# Side-chain chemistry of a minibinder against a Pseudomonas acyl carrier protein

A surface that mixes hydrophobic side chains with carboxylates poses a double problem: a binder must cover the nonpolar patches while leaving the nearby charges solvated or paired. The target here, an acyl carrier protein from an unclassified Pseudomonas, presents such a site, built largely from helices.

Target sequence: MNSSVTERCVETEVIRLLSGYFSTVPRSLSGNSRLVEDLNFDSVDLVEVVMLVEGVFKVELSADEIERWRFVSDIVGLVMAKEKD

Starting minibinder sequence: PRTFRVWIIIPNGEVDVIEVEIEEFEPEEEAENEEERRRRIAYLVLLTLRRIKDYLARRFGIEEFRPFEIERLPDGSIIVHMRDENGTITVYIN

Here is the predicted structure of the unmutated complex.
């Protein structure tokens, strides 16, 4: 229960960050949106997303974790796993 | 590990070069599709920026910077254009 509610809160924050930071992101953004295939993020966008997420959520993401990013929900899951620092 | 030569051009025109060792990454040339290629380029850039972060701060006083453009040249070199409070920083990864 609490983790499901917390996950939706983090997802909402991630979506808000992406929508507000990247002017090219569609407003229909969801956790199922693919970063590259649906949102057309190029390499600089991916770099900026990592830096933004690390700065806002105060987390440090490993290279292996970032390499596997495909969906917005992947970002959400990583943030939740890391918020114990 | 693979060694990259990284050229750093800061807003005042000063140029420096350092060597950066980066462990275990999959080159963008081996990507199966464009989406994977974009991720691998982003990954290399992130690792490079993390490796040079302390150097930029200590050598040039640059503590906050944000990339805004990445170019991949035909020879496989990567150019990262970044903003800092004083202007544009260019990082050339070869």
């Amino acid at each position: 229960m609490n983790s499901s509610v917390t996950e939706r809160c983090v997802e909402t924050e991630v979506i808000r960050l992406l929508s507000g930071y990247f002017s090219t992101v569609p407003r229909s953004l969801s956790g199922n949106s693919r970063l590259v295939e649906d949102l057309n993020f190029d390499s600089v966008d991916l770099v900026e997303v990592v830096m933004l997420v690390e700065g806002v959520f105060k987390v440090e993401l490993s290279a292996d974790e970032i390499e596997r990013w495909r969906f917005v929900s992947d970002i959400v899951g990583l943030v939740m796993a890391k918020e114990k620092d | 590990p693979r060694t990259f030569r990284v050229w750093i051009i800061i807003p005042n025109g000063e140029v420096d070069v350092i060597e950066v060792e980066i462990e275990e990454f999959e080159p963008e040339e081996e990507a199966e599709n464009e989406e994977e290629r974009r991720r691998r380029i982003a990954y290399l850039v992130l690792l490079t920026l993390r490796r040079i972060k302390d150097y930029l701060a200590r050598r040039f006083g640059i503590e906050e910077f944000r990339p805004f453009e990445i170019e991949r040249l035909p020879d496989g070199s990567i150019i990262v254009h970044m903003r800092d409070e004083n202007g544009t920083i260019t990082v050339y990864i070869n």

The 94-residue binder meets the target mainly through its first helix and third strand. Each trial mutates the template, meaning the best design so far, and is compared with it. All structures and binding effects are computed estimates that experiments would have to confirm.

## The first helix and its surroundings

Trial 1 makes R39D in the first helix, where binder Arg39 hydrogen-bonds to the backbone of target Trp69 and lies near the like charge of target Arg70. Here the mutation lowers predicted binding. The variant cannot be placed reliably on the target. Aspartate removes the repulsion between the arginines, but probably forfeits the hydrogen bond and brings negative charge to an already acidic surface.

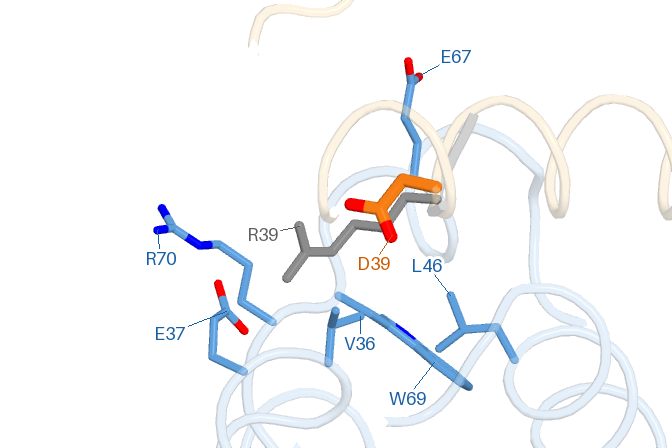
R39D laid onto the template's pose, with the old side chain gray, the new one orange, and target residues including Glu67, Trp69 and Arg70 blue. Only one of the repeated predictions is pictured each time, with dashes for its possible hydrogen bonds; only those that persist from model to model count as bonds in the text.

Trial 2 combines A42L+R50Y in the same helix. Binder Ala42 rests against target Ser43 and Leu46, while binder Arg50 forms a salt bridge with target Glu54 and a hydrogen bond to the backbone of target Leu61. If the binder takes on both mutations, its engagement is predicted to be severely impaired. No dependable arrangement of the complex emerges. Crowding at position 42, loss of the charge pair, or both could be responsible.

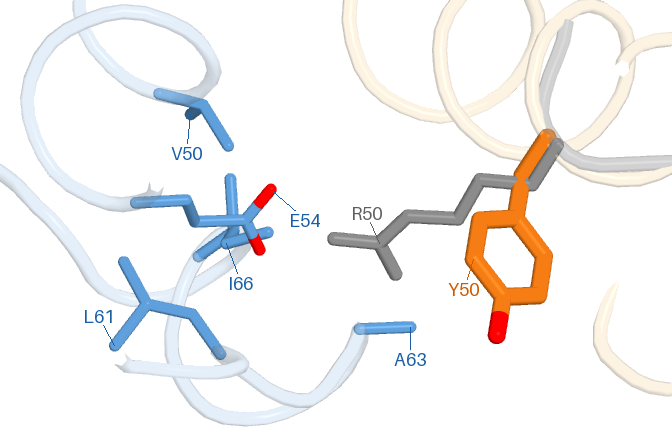
R50Y laid onto the template's pose, near target Val50, Glu54 and Leu61.

Trial 3 tests A42L+F68L, replacing the same alanine along with binder Phe68, a third-strand residue that grazes target Val44. With this pair, the binder is expected to bind far less avidly. Its position on the target is uncertain. Suspicion falls on the leucine shared with trial 2, although neither trial isolates it.

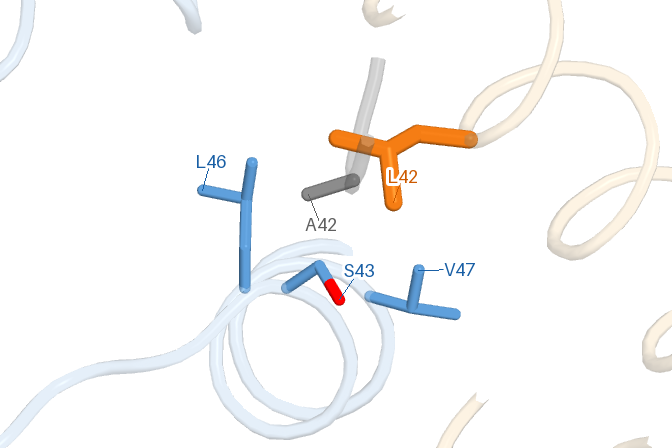
A42L beside target Ser43, Leu46 and Val47.

Trial 4 examines L49V, at a binder helix position that only brushes target Val47. Predicted binding is greatly diminished, and the model finds no convincing complex. So light a contact does not explain the loss. One possibility is that β-branched valine, which suits helices less well than leucine, disturbs the binder's own structure.

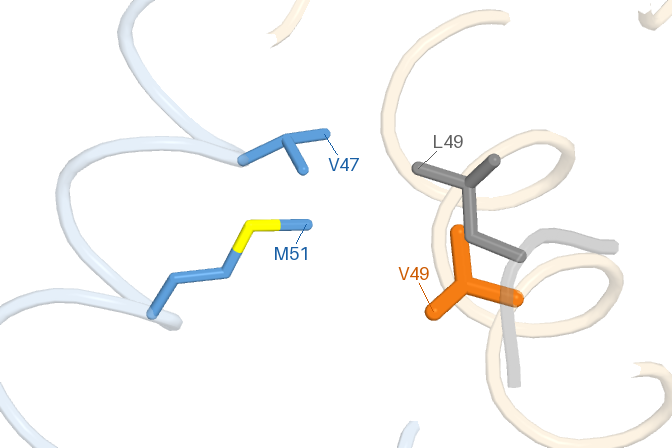
L49V near target Val47 and Met51.

Trial 5 makes E26N+V45A. Binder Glu26 lies in a loop near the like charge of target Glu67, and binder Val45 reaches from the helix to target Val47. By the model's reckoning, the variant is a much weaker binder than the template. It has no well-defined placement. Lost hydrophobic contact plausibly outweighs any relief of repulsion, though the two effects are not separated.

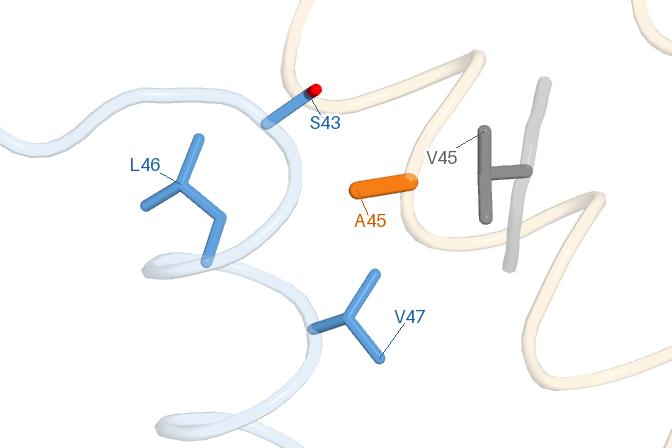
V45A with target Ser43, Leu46 and Val47.

## The strands and the helix beside them

Trial 6 introduces P67V in the third strand, where binder Pro67 lies against target Val44, Val47 and Met51. Here the mutation raises predicted binding, and the variant becomes the template. Binder Val67 contacts target Val44 and Glu48, and its backbone hydrogen-bonds to that glutamate. Proline has no amide hydrogen, so the gain probably comes from supplying this donor while keeping a nonpolar side chain. Contacts also shift elsewhere, with binder Leu46 now reaching target Met51.

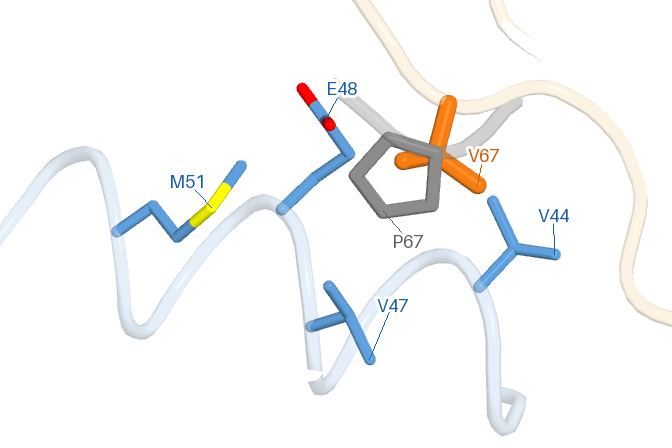
P67V among target Val44, Val47, Glu48 and Met51.

Trial 7 places E19P in the second strand, where binder Glu19 has no lasting contact with the target. If the binder takes on this mutation, its modelled engagement is essentially preserved, and the template stays. The proline makes no steady contact either, which may explain the tolerance.

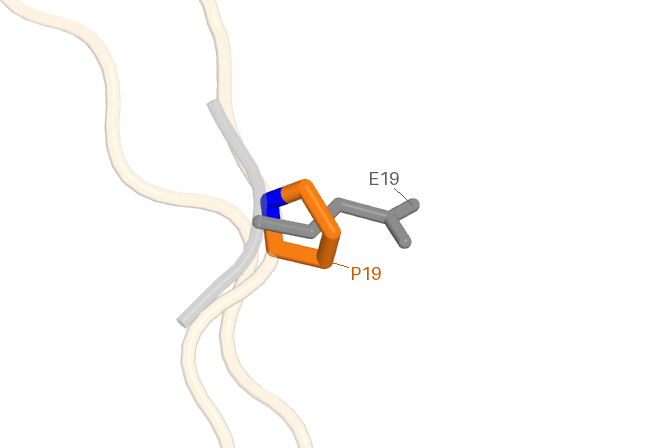
E19P, with no target residue close enough to be drawn.

Trial 8 combines Y43L+E69R. In the helix, binder Tyr43 touches target Ser62 and Ala63 and hydrogen-bonds to the latter's backbone; in the third strand, binder Glu69 skims target Val44. With these mutations, the binder is predicted to bind more avidly, and both are carried forward. Binder Leu43 meets target Ala63, Ile66 and Glu67, whereas binder Arg69 remains marginal. A better aliphatic fit at position 43 is plausible, but the charge reversal could also help against an acidic target.

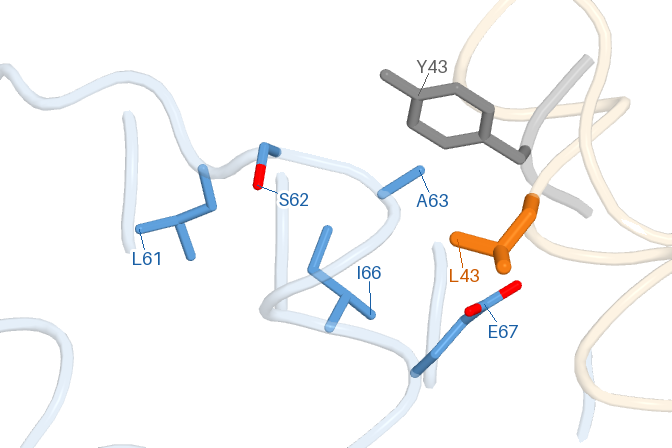
Y43L near target Ser62, Ala63, Ile66 and Glu67.

## The helix face and outlying positions

Trial 9 examines R38Q+R50F. The backbone of binder Arg38 hydrogen-bonds to target Ser43, and binder Arg50 holds target Glu54 and the backbone of target Leu61. Computed binding is sharply diminished. Binder Gln38 forms hydrogen bonds with target Ser43, but binder Phe50 merely leans on target Glu54. Both aromatic replacements of Arg50 accompany large losses, suggesting that its polar bonds matter, although each comes with a second mutation.

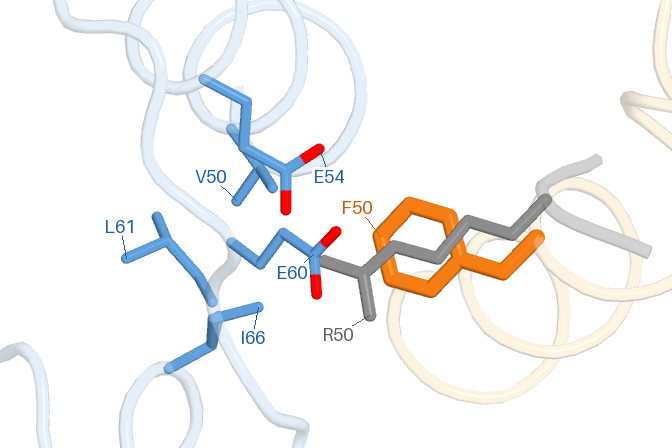
R50F near target Val50, Glu54 and Leu61.

Trial 10 makes I10S+R39M. Binder Ile10, in the first strand, has no persistent target contact, while binder Arg39 now hydrogen-bonds to the backbones of target Ile66 and Trp69. By the model's reckoning, this variant is a stronger binder than the template, which it replaces. Binder Met39 lies against target Leu46 and Glu67, and binder Ser10 stays out of the interface. Unlike the earlier aspartate, methionine offers a long, uncharged chain that may add packing while avoiding repulsion from target Arg70. An indirect contribution from I10S cannot be excluded.

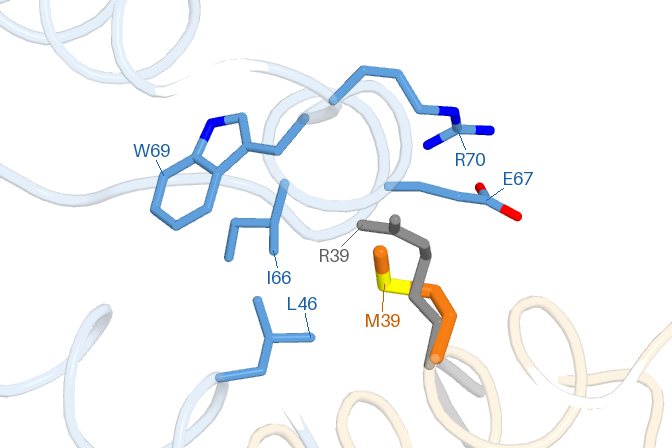
R39M with target Leu46, Glu67, Trp69 and Arg70.

Trial 11 introduces P74R at a binder loop position with no regular partner on the target. Here the mutation keeps predicted binding about steady and is not retained. The arginine finds no partner either, suggesting that extra positive charge does little at this location.

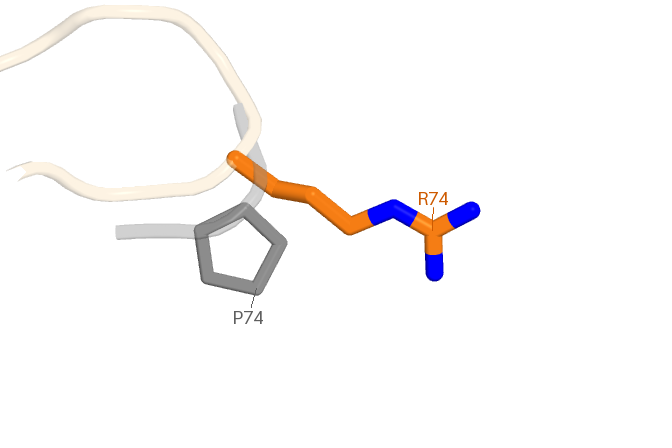
P74R, with no target residue within drawing range.

Trial 12 combines V15R+L46A. Binder Val15 sits in the second strand, outside the interface, and binder Leu46 extends from the helix to target Val50. If the binder takes on this pair, its engagement is expected to be impaired. Binder Ala46 still touches target Val50, while binder Arg15 gains no steady contact. Alanine probably covers the hydrophobic patch less fully, though the strand mutation might also affect the fold.

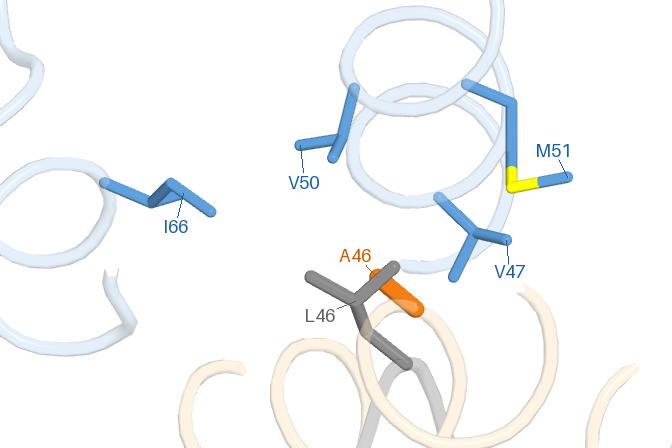
L46A among target Val47, Val50, Met51 and Ile66.

Trial 13 tests A42L alone, at the binder alanine that faces target Ser43 and Leu46. With this mutation, the binder is predicted to bind far less avidly. No reliable binding geometry remains. The helix likely approaches too closely here to accommodate leucine, and this substitution could by itself account for the losses in trials 2 and 3.

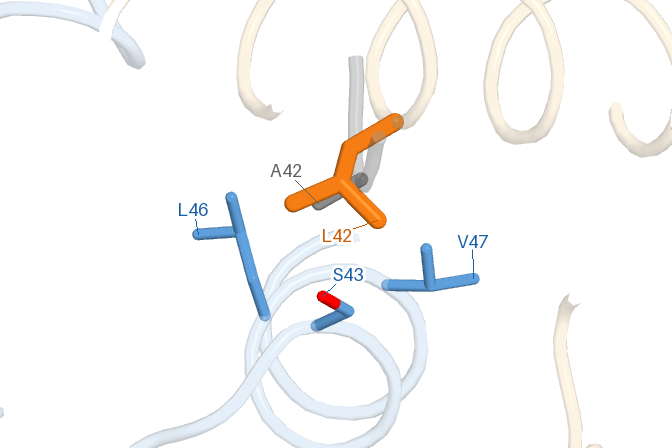
A42L with target Ser43, Leu46 and Val47.

## Helix and strand contacts around target Val47

Trial 14 examines L43W+I70M. Binder Leu43 contacts target Ala63 and Ile66, and binder Ile70, in the third strand, covers target Ser43 and Val44. Modelled binding is greatly diminished. The tryptophan adds target Ser62 to its contacts and the methionine adds target Val47, yet binder Glu35, Arg38 and Ala42 each lose an interaction. One or both replacements may push the helix out of its close fit.

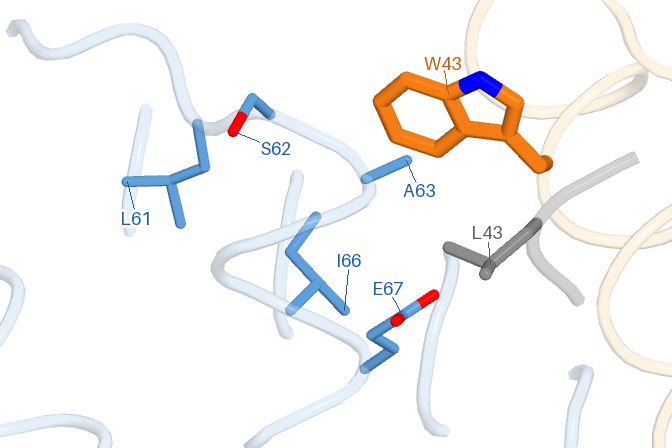
L43W beside target Ser62, Ala63 and Ile66.

Trial 15 makes V45G, removing the binder side chain that extends from the helix onto target Val47. By the model's reckoning, the variant is a far weaker binder than the template. Its placement is unresolved. Glycine gives up the nonpolar contact and may loosen the helix. Together with the alanine variant in trial 5, this suggests that the position needs hydrophobic bulk.

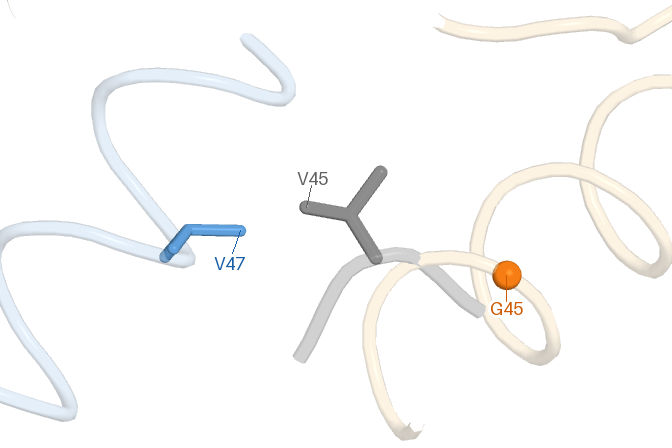
V45G laid onto the template's pose, beside target Val47.

Trial 16 introduces I70Y, replacing the binder isoleucine that sits on target Ser43 and Val44. Here the mutation lowers predicted binding steeply. Tyrosine keeps both contacts, reaches target Val47 and hydrogen-bonds to target Ser43. However, binder Arg38 and Ala42 lose their hold on that serine, and binder Glu35 leaves target Val36. As in trial 14, a longer side chain seems to gain local contacts at the helix's expense.

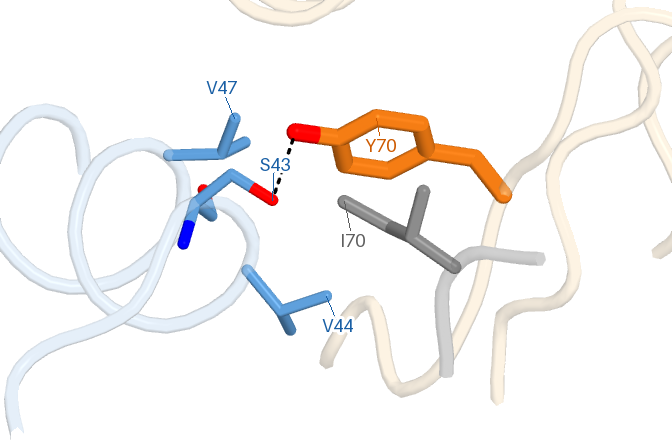
I70Y with target Ser43, Val44 and Val47.

## The rim and the central contacts

Trial 17 makes E63R+E85K, reversing two binder loop charges that have no sustained contact with the target. If the binder takes on both, its computed engagement is roughly preserved, and the template is unchanged. Neither new side chain engages the target, so a more positive net charge appears insufficient by itself.

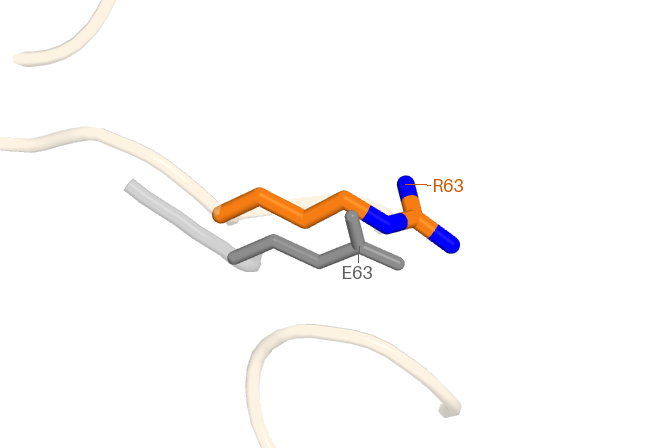
E63R, with no target residue near enough to show.

Trial 18 tests E35I in the helix, where binder Glu35 touches target Val36 and lies near the like charge of target Glu37. With this mutation, the binder is expected to bind much as before, so it is not adopted. Isoleucine keeps the valine contact and removes the repulsion, and binder Arg38 gains a hydrogen bond to the backbone of target Phe41. These apparent gains do not explain the level result.

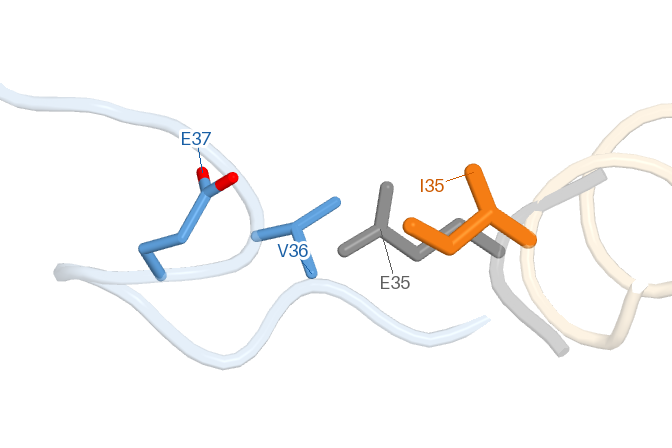
E35I beside target Val36 and Glu37.

Trial 19 examines L43M+V67T. Binder Leu43 rests on target Ala63 and Ile66, while binder Val67 touches target Val44 and Glu48 and bonds to the latter through its backbone. Predicted binding is strongly diminished. Methionine retains only the alanine contact. Threonine adds a hydrogen bond to target Glu48 but leaves target Val44, and binder Arg66 loses its salt bridge to the same glutamate. The added bond probably cannot repay the lost packing and charge pairing, although neither mutation is isolated.

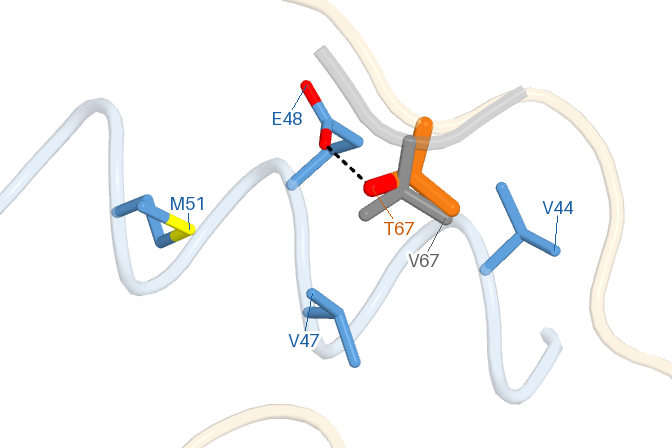
V67T among target Val44, Val47, Glu48 and Met51.

## The interface as a whole

The best design is the template established in trial 10, carrying I10S+R39M+Y43L+P67V+E69R. It is predicted to bind far better than the starting design, and its interface is modelled with confidence.

Final sequence: PRTFRVWIISPNGEVDVIEVEIEEFEPEEEAENEEERRMRIALLVLLTLRRIKDYLARRFGIEEFRVFRIERLPDGSIIVHMRDENGTITVYIN

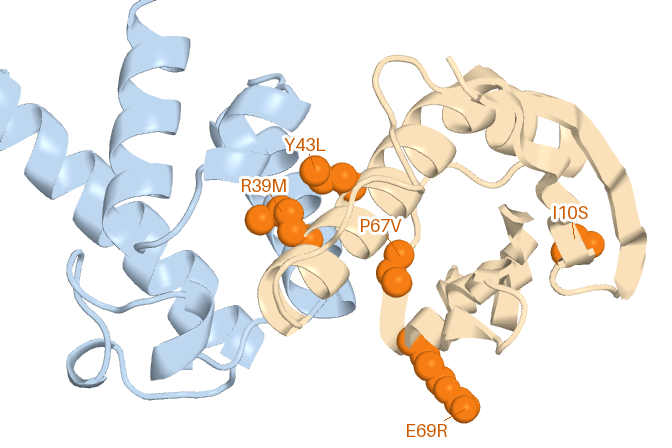
The whole final complex, with the target pale blue, the binder pale orange, and side chains that differ from the start as orange spheres.

The predictions favor a closely fitted, mostly nonpolar helix face. Binder position 42 takes a small alanine against target Ser43 and Leu46. Around it, binder Met39 covers target Leu46 and Glu67, binder Leu43 meets target Ala63 and Ile66, and binder Val45 and Leu46 cover target Val47 and Val50, respectively. Leucine is preferred to valine at binder position 49, and binder Arg50 supplies a charge partner for target Glu54. The preferences for Met39, Leu43, Leu46 and Arg50 in the binder rest on paired mutations and are less certain.

Along the third strand, the predictions favor valine at binder position 67, which offers a nonpolar side chain to target Val44 and a backbone donor to target Glu48, and a compact isoleucine at position 70. Binder Arg66 also pairs with target Glu48, and the adjacent binder Phe65 covers target Met51.

The models argue against enlarging binder positions 42 and 70, shrinking position 45 or placing aspartate at 39. More tentatively, they disfavor aromatic residues at 43 and 50, alanine at 46 and threonine at 67. Positive charge added outside the interface brings no evident predicted gain, and a new hydrogen bond appears to be a poor trade when it disturbs the fit of neighbouring residues.